Researcher: The target is a DUF4864 domain-containing protein from Rhodobacterales.

Target sequence: MPATRPTRPARRRRDRLRPGLRLAAALALALAPAAPFPAAQAQEAGQGADLRAAIEGQLEAFLAGDVEAAWGFASPDIQGLFGSPENFGRMVRQGYPMVWAPAEWRFGELAPETTPGGPRLRQSVILRDASGALWIADYCMMPMEGGWRIDGVTLRKPESTGV

Starting minibinder sequence: EEIEVPAELLEKINKDYPVDAVGKRINGVILIFKKVGDIYYYLAFLEDKDGNIFLARFRYDEKTKKLYFRRI

A model of the two together, with the target as the first chain:
């Protein structure tokens, strides 16, 4: 591939060598003392890994046919709506086949989301279904004492124009 | 929020998902029946005009004969 960076030097004066100046400045700023944002960044990064592990756990449980395990990742409110793991598995298989049997998935954006039940994190997941079609699943993630629970999933089609 | 469902959809839901058992299965559209007093509850996946798919909880009020749904 030709370099997509327009770093091909022009016939004019070129950047000689200044990467070191940027590295030094960035390092100094990164060592700033206890600002409110460093704690929030660390918390968001740790929350992201934990909630993504819950999503992967449920997707893997569905692929293994282990509806009881997949049920365990649902929030108490979701469990109350479906009433049983059997209802949950049947509903997901019939209504969300791209979640029931994904061919592959990749994580997208993570963003805060406000709900009537309190703050959540929304994790987008790009899913490929068995036919090869792509979906974006927005997982509403609820923090709980034992870890993160899935409090809802909405499917949407990816935009076709920005690709 | 709750949205009143058109009468045609109510007729289809009542035909396909008889309200005689809480938490039971549905052919085609997936519903879980629950009854509290005169209020019946259903679950179904709905697709909107933009192709988004979401879970909705239906609430049927036997006194008013109106069916509402809310996105979950």
């Amino acid at each position: 591939m030709p370099a997509t960076r327009p770093t091909r030097p022009a016939r004019r004066r070129r950047d000689r060598l200044r990467p070191g100046l940027r590295l030094a400045a960035a390092l100094a700023l990164a060592l700033a003392p206890a600002a409110p944002f460093p704690a929030a960044q660390a918390q968001e990064a740790g929350q992201g890994a934990d909630l993504r592990a819950a999503i992967e756990g449920q997707l893997e449980a569905f692929l293994a046919g282990d509806v009881e395990a997949a049920w365990g990742f649902a929030s108490p409110d979701i469990q109350g709506l479906f009433g049983s793991p059997e209802n949950f598995g049947r509903m997901v298989r019939q209504g969300y086949p791209m979640v029931w049997a994904p061919a592959e998935w990749r994580f997208g954006e993570l963003a805060p989301e406000t709900t009537p039940g309190g703050p959540r994190l929304r994790q987008s997941v790009i899913l490929r279904d068995a036919s090869g079609a792509l979906w974006i699943a927005d997982y509403c993630m609820m923090p709980m004492e034992g870890g993160w629970r899935i409090d809802g999933v909405t499917l949407r089609k990816p935009e076709s124009t920005g690709v | 929020e709750e949205i009143e469902v058109p009468a045609e959809l109510l007729e289809k839901i009542n035909k396909d998902y008889p309200v005689d058992a809480v938490g039971k299965r549905i052919n085609g559209v997936i519903l879980i029946f629950k009854k509290v007093g005169d209020i019946y509850y259903y679950l179904a996946f709905l697709e909107d005009k933009d192709g988004n798919i979401f879970l909705a909880r239906f609430r049927y009020d036997e006194k008013t004969k109106k069916l509402y749904f809310r996105r979950i």

Modeller: All the structures and binding changes here come from a computational model, not from measurement.

Researcher: Is I26V+I32E in the binder a favourable change for binding?

Modeller: No, it is predicted to be strongly unfavourable. Binder I32, in the second strand, rests against target F82 and N87, while I26 makes no lasting contact. The candidate has no reliable docked arrangement. A charged glutamate may suit this greasy strand poorly, though its effect isn't isolated. The starting sequence remains the working design.

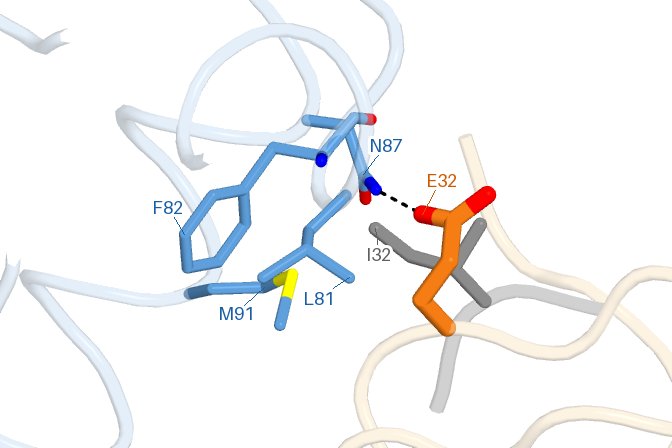
I32E is shown near target L81, F82, N87 and M91, with the old side chain gray, the new one orange and target residues blue. The close-ups each come from a single predicted structure, whose polar contacts are dashed; the description keeps to bonds found in a majority of the models.

Researcher: How does F45W+I72F alter the interaction?

Modeller: The predicted interaction is diminished, so both are dropped. At binder position 45, in the third strand, tryptophan keeps phenylalanine's contacts with target M91, G95 and Y96 and adds a hydrogen bond to the M91 backbone. Loop position 72 still meets target L81. The binder shifts, however, perhaps to accommodate the bulkier side chains.

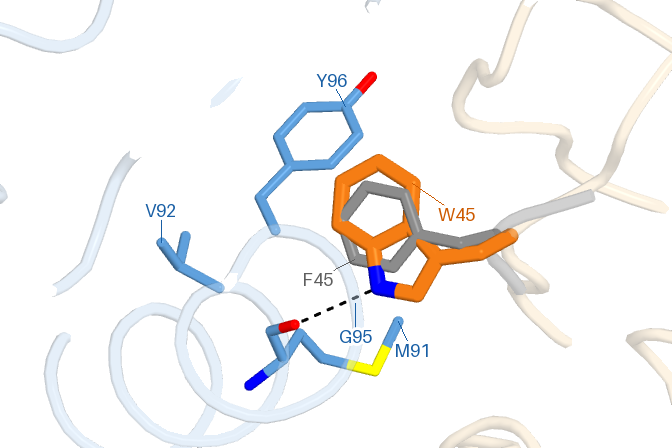
F45W is shown with target M91, V92, G95 and Y96.

Researcher: Does I3N+F33T bind more or less avidly than the working design?

Modeller: More avidly, by prediction, and it becomes the working design. Binder loop position 3 has no stable target contact before or after. In the second strand, F33 had none either, and T33 only grazes target L81. These contacts don't explain the gain.

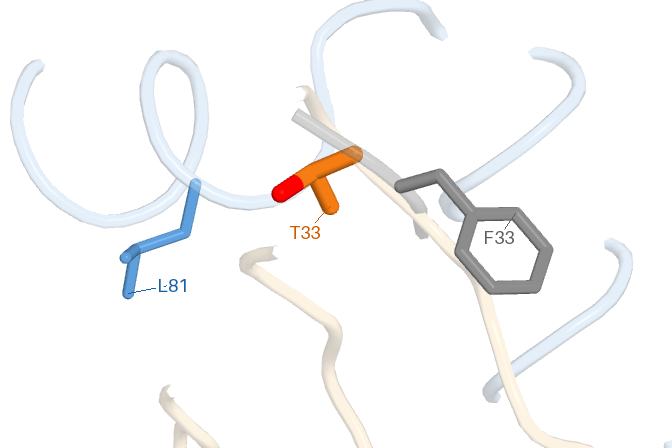
F33T is shown with target L81.

Researcher: Is L31I+F54L a stronger binder, a weaker one, or no change?

Modeller: A much weaker predicted binder, so it is discarded. Binder L31, in the second strand, now lies against target F82, N87 and M91. Isoleucine branches closer to the backbone and loses F82. Position 54 brushes target Y96 and T154 either way, but binder R71 loses its hydrogen bond to T154. Either loss could contribute.

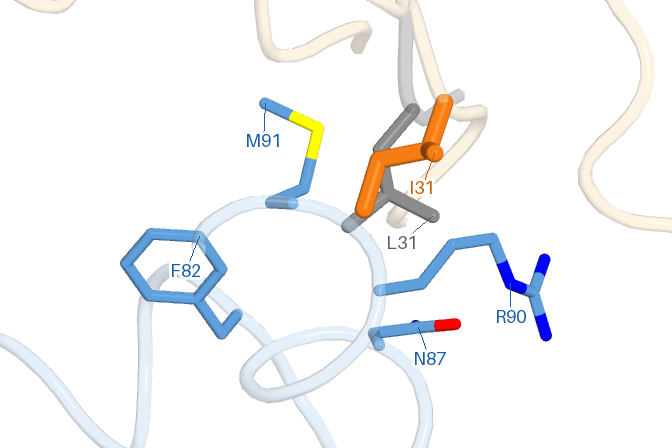
L31I is shown with target F82, N87, R90 and M91.

Researcher: Would you expect K12L+V22L+I32E+Y68T to loosen the binder's hold?

Modeller: Yes, the predicted hold loosens greatly, with no dependable placement on the target, so none is kept. None of these binder residues, even I32, steadily touches the target in the working design. I32E has now appeared in both undocked candidates and might disturb the binder's own sheet, but it had company each time.

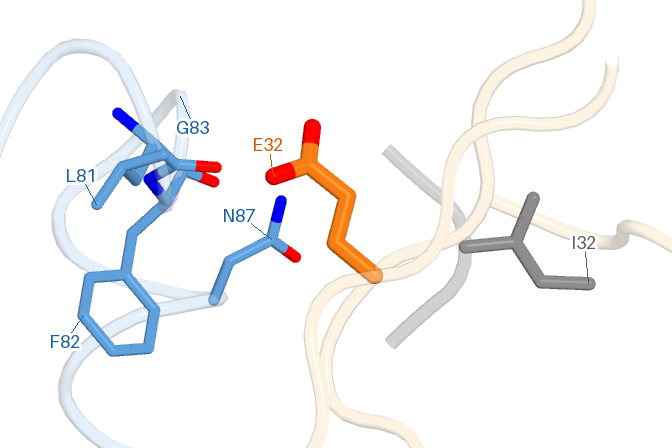
I32E is overlaid on the earlier design's pose, near target L81, F82, G83 and N87.

Researcher: Would I53V+F54L be favourable?

Modeller: No, it is computed to be unfavourable and is left behind. Binder I53, in the fourth strand, forms backbone hydrogen bonds with target Y96 and L155 and nestles against Y96 and W135. The shorter valine keeps those bonds and meets L155, but loses W135. Binder L54 no longer brushes target T154, and the bond from binder R71 to T154 disappears again, suggesting that F54 helps support it.

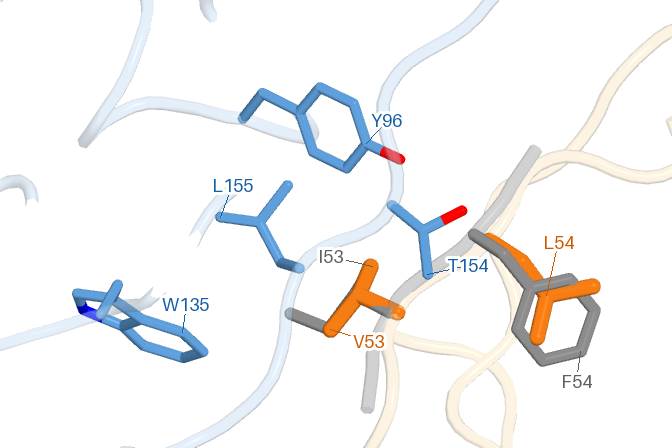
I53V and F54L are shown with target Y96, W135, T154 and L155.

Researcher: What does A7P+N14R+K24L+N27V do to the interaction?

Modeller: It enhances the modelled interaction, and all four enter the working design. Binder positions 7 and 14 in the helix and 24 in the first strand make no lasting target contact. Loop position 27 skims target G95 before and after, and binder L31 actually loses target F82. The contacts leave this improvement unexplained.

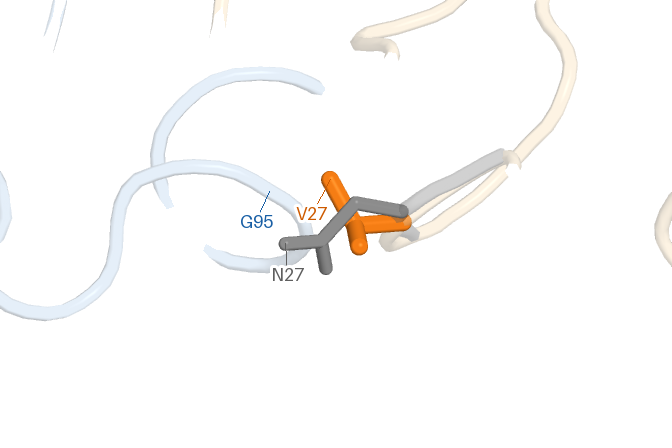
N27V is shown with target G95.

Researcher: Is binding more or less avid with Y17P+V29A?

Modeller: Less avid in the prediction, so the working design stands. Binder V29 sits in a loop against target M91 and Q94, which alanine's lone methyl group scarcely reaches. Lost packing is a plausible cause, although proline at position 17, which has no steady contact, could also alter its own loop.

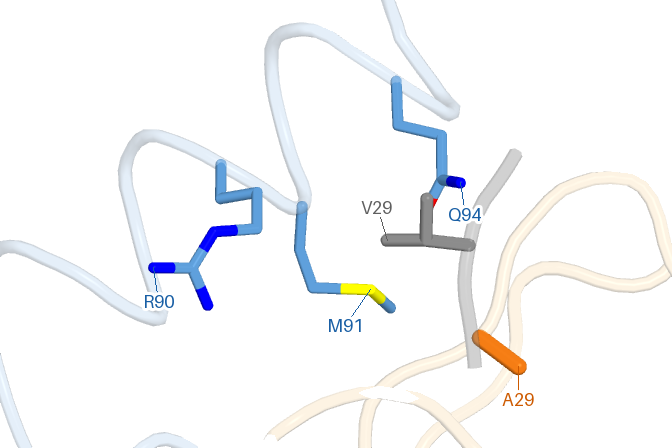
V29A is shown with target R90, M91 and Q94.

Researcher: Where does F45Y+L55I fall: stronger, weaker or unchanged?

Modeller: Far weaker, as modelled, and neither is retained. Binder Y45 keeps target M91, G95 and Y96 and, like tryptophan, donates a hydrogen bond to the M91 backbone. Position 55, in the fourth strand, still touches target F82. The partners don't account for the drop, but an extra hydrogen bond clearly doesn't guarantee a better prediction.

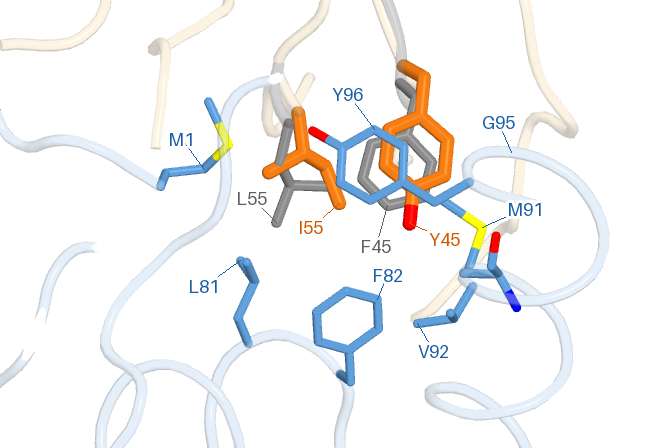
F45Y and L55I are shown with target M1, L81, F82, M91, V92, G95 and Y96.

Researcher: Should P18L+V29L loosen the hold?

Modeller: No, the expected hold is about the same, and the working design stays. Binder loop position 18 remains without stable contact. Leucine at 29 keeps target Q94 and trades M91 for R90. Alongside the alanine candidate, this suggests the position needs some nonpolar bulk but tolerates different shapes.

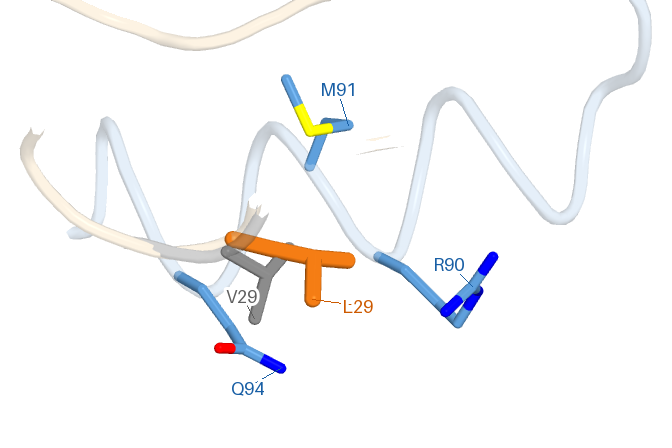
V29L is shown with target R90, M91 and Q94.

Researcher: Does V19L+L43I favour binding?

Modeller: Yes, the prediction is favourable, and this becomes the working design. In the binder's third strand, I43 keeps leucine's contacts with target L81 and F82 and adds M91. Loop position 19 has no steady contact either way. Elsewhere, binder N3 gains a hydrogen bond to target N87, and binder L31 regains F82. The nonpolar patch looks better covered, though neither substitution can take sole credit.

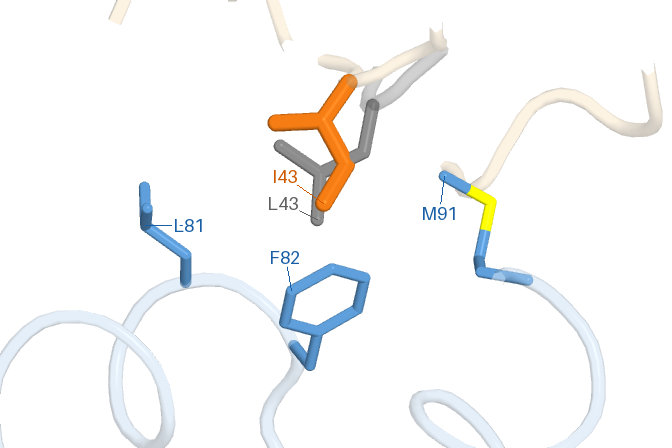
L43I is shown with target L81, F82 and M91.

Researcher: How is the interaction affected by I43L+E47Q?

Modeller: It is essentially unaltered in the model, so neither is adopted. Restoring leucine at binder position 43 gives up target M91 while keeping L81 and F82. Further along that strand, Q47 grazes target W135, where glutamate had no lasting contact, and binder N52 picks up target R156. Either these compensate or the extra M91 contact matters little.

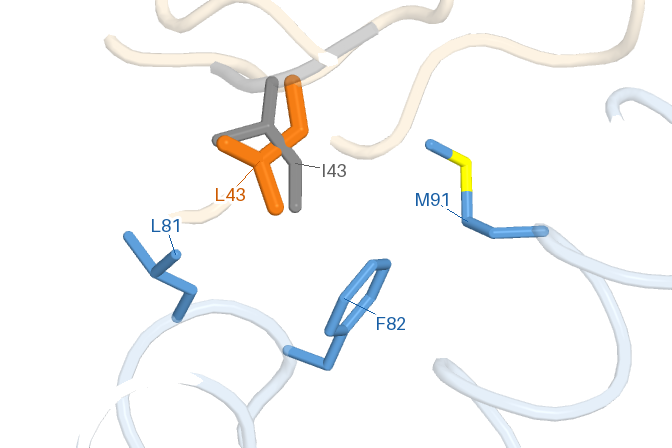
I43L is shown with target L81, F82 and M91.

Researcher: Would G28M+L31R+A44E+R71N bind more avidly or less?

Modeller: Far less avidly, by prediction, with no trustworthy bound arrangement, so it is set aside. Binder L31 covered target F82, N87 and M91, and binder A44 lightly touched M91, so charges arrive beside a largely nonpolar surface. Binder G28, close to target Q94 and G95, gains bulk, and the arginine that bonded to target T154 is gone. Any of these could be responsible.

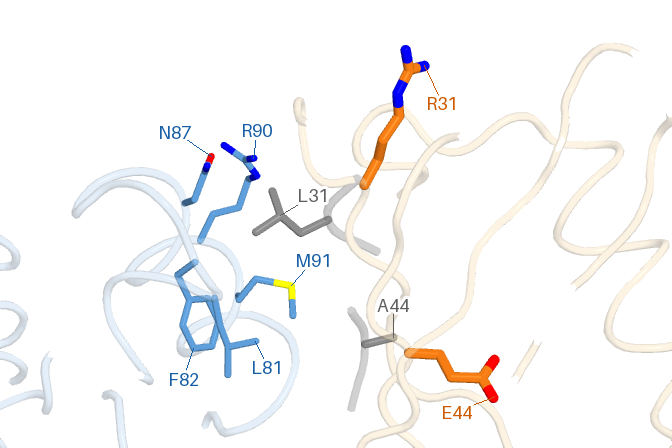
L31R and A44E are overlaid on the earlier design's pose, near target L81, F82, N87, R90 and M91.

Researcher: Would you class L31F+L55A as stronger, weaker or no change?

Modeller: Much weaker in predicted binding, and it goes no further. Binder F31 keeps only target M91, losing F82 and N87, while A55 also loses F82. The backbone hydrogen bond to target Y96 passes from binder I53 to A55, and I53 stops packing there. Binder V29 loses M91, and binder R57 meets target L81. The binder seems to reseat itself without either leucine on F82.

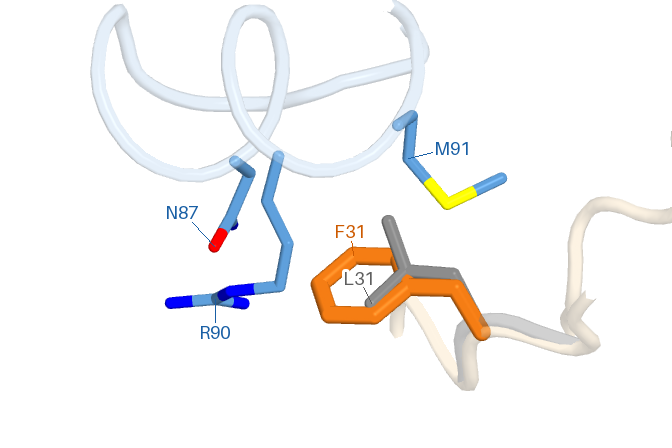
L31F is shown with target N87, R90 and M91, with the old binder overlaid on the new pose.

Researcher: Do you expect a looser hold from I43L+N52T?

Modeller: No, the computed hold hardly changes, and the working design is kept. Binder L43 again loses target M91. In the fourth strand, T52 skims target L155 and R156 as asparagine did, plus T154, while binder I53 loses its packing against L155. With a second near tie, leucine and isoleucine both look acceptable at 43.

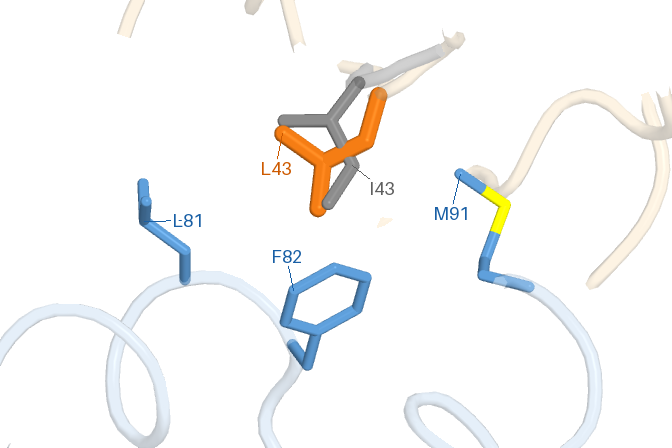
I43L is shown with target L81, F82 and M91.

Researcher: Is A44R+L55I a favourable change?

Modeller: No, it is predicted to be very unfavourable and isn't carried forward. Binder R44 loses alanine's faint contact with target M91, while I55 still meets target F82. Both candidates containing L55I fare much worse, hinting that leucine's shape matters, but neither isolates it.

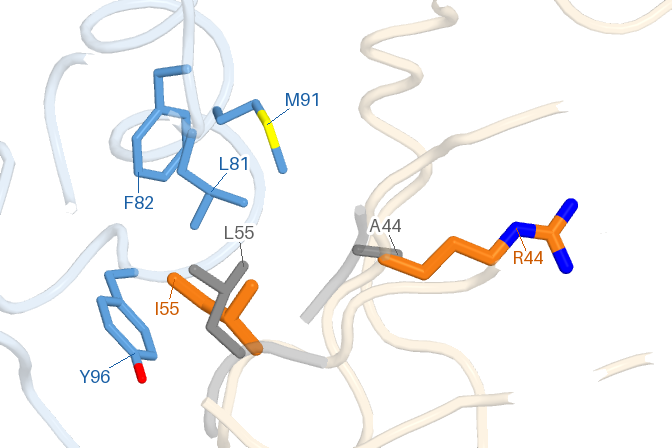
L55I and A44R are shown with target L81, F82, M91 and Y96.

Researcher: Which design is best overall?

Modeller: The one carrying I3N+A7P+N14R+V19L+K24L+N27V+F33T+L43I. Its predicted binding is far better than the start's, and its interface is modelled with confidence.

Final sequence: EENEVPPELLEKIRKDYPLDAVGLRIVGVILITKKVGDIYYYIAFLEDKDGNIFLARFRYDEKTKKLYFRRI

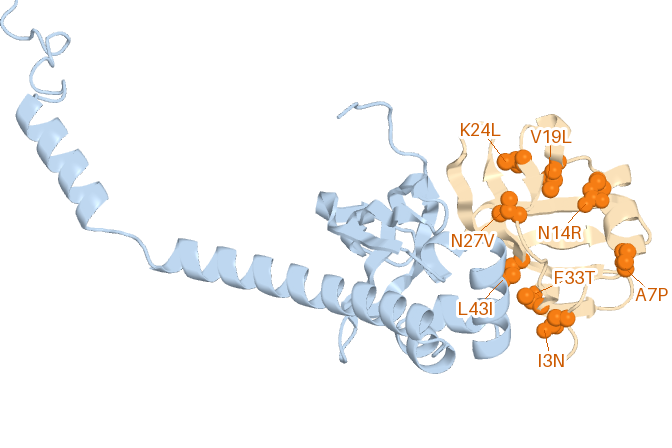
The final complex is shown with the target pale blue, the binder pale orange and side chains that differ from the start as orange spheres.

Researcher: What does this target want from a binder?

Modeller: The predictions favour nonpolar side chains over the target's helical L81, F82 and M91. On the binder, that means leucine at 31 and 55, isoleucine or leucine at 43, isoleucine at 72, and valine or leucine at 29 beside target Q94. Binder F45 covers target M91, G95 and Y96. Binder I53 reaches target Y96, W135 and L155 while its backbone bonds to Y96 and L155. Polar contacts complete the interface, from binder N3 to target N87 and from binder R71 to target T154, the latter apparently supported by binder F54.

They disfavour candidates with charges at binder positions 31, 32 or 44, smaller side chains at 29, 53, 54 or 55, isoleucine at 31 or 55, phenylalanine at 31 or 72, or larger, hydrogen-bonding rings at 45. Every substitution came in combination, so these preferences remain inferences.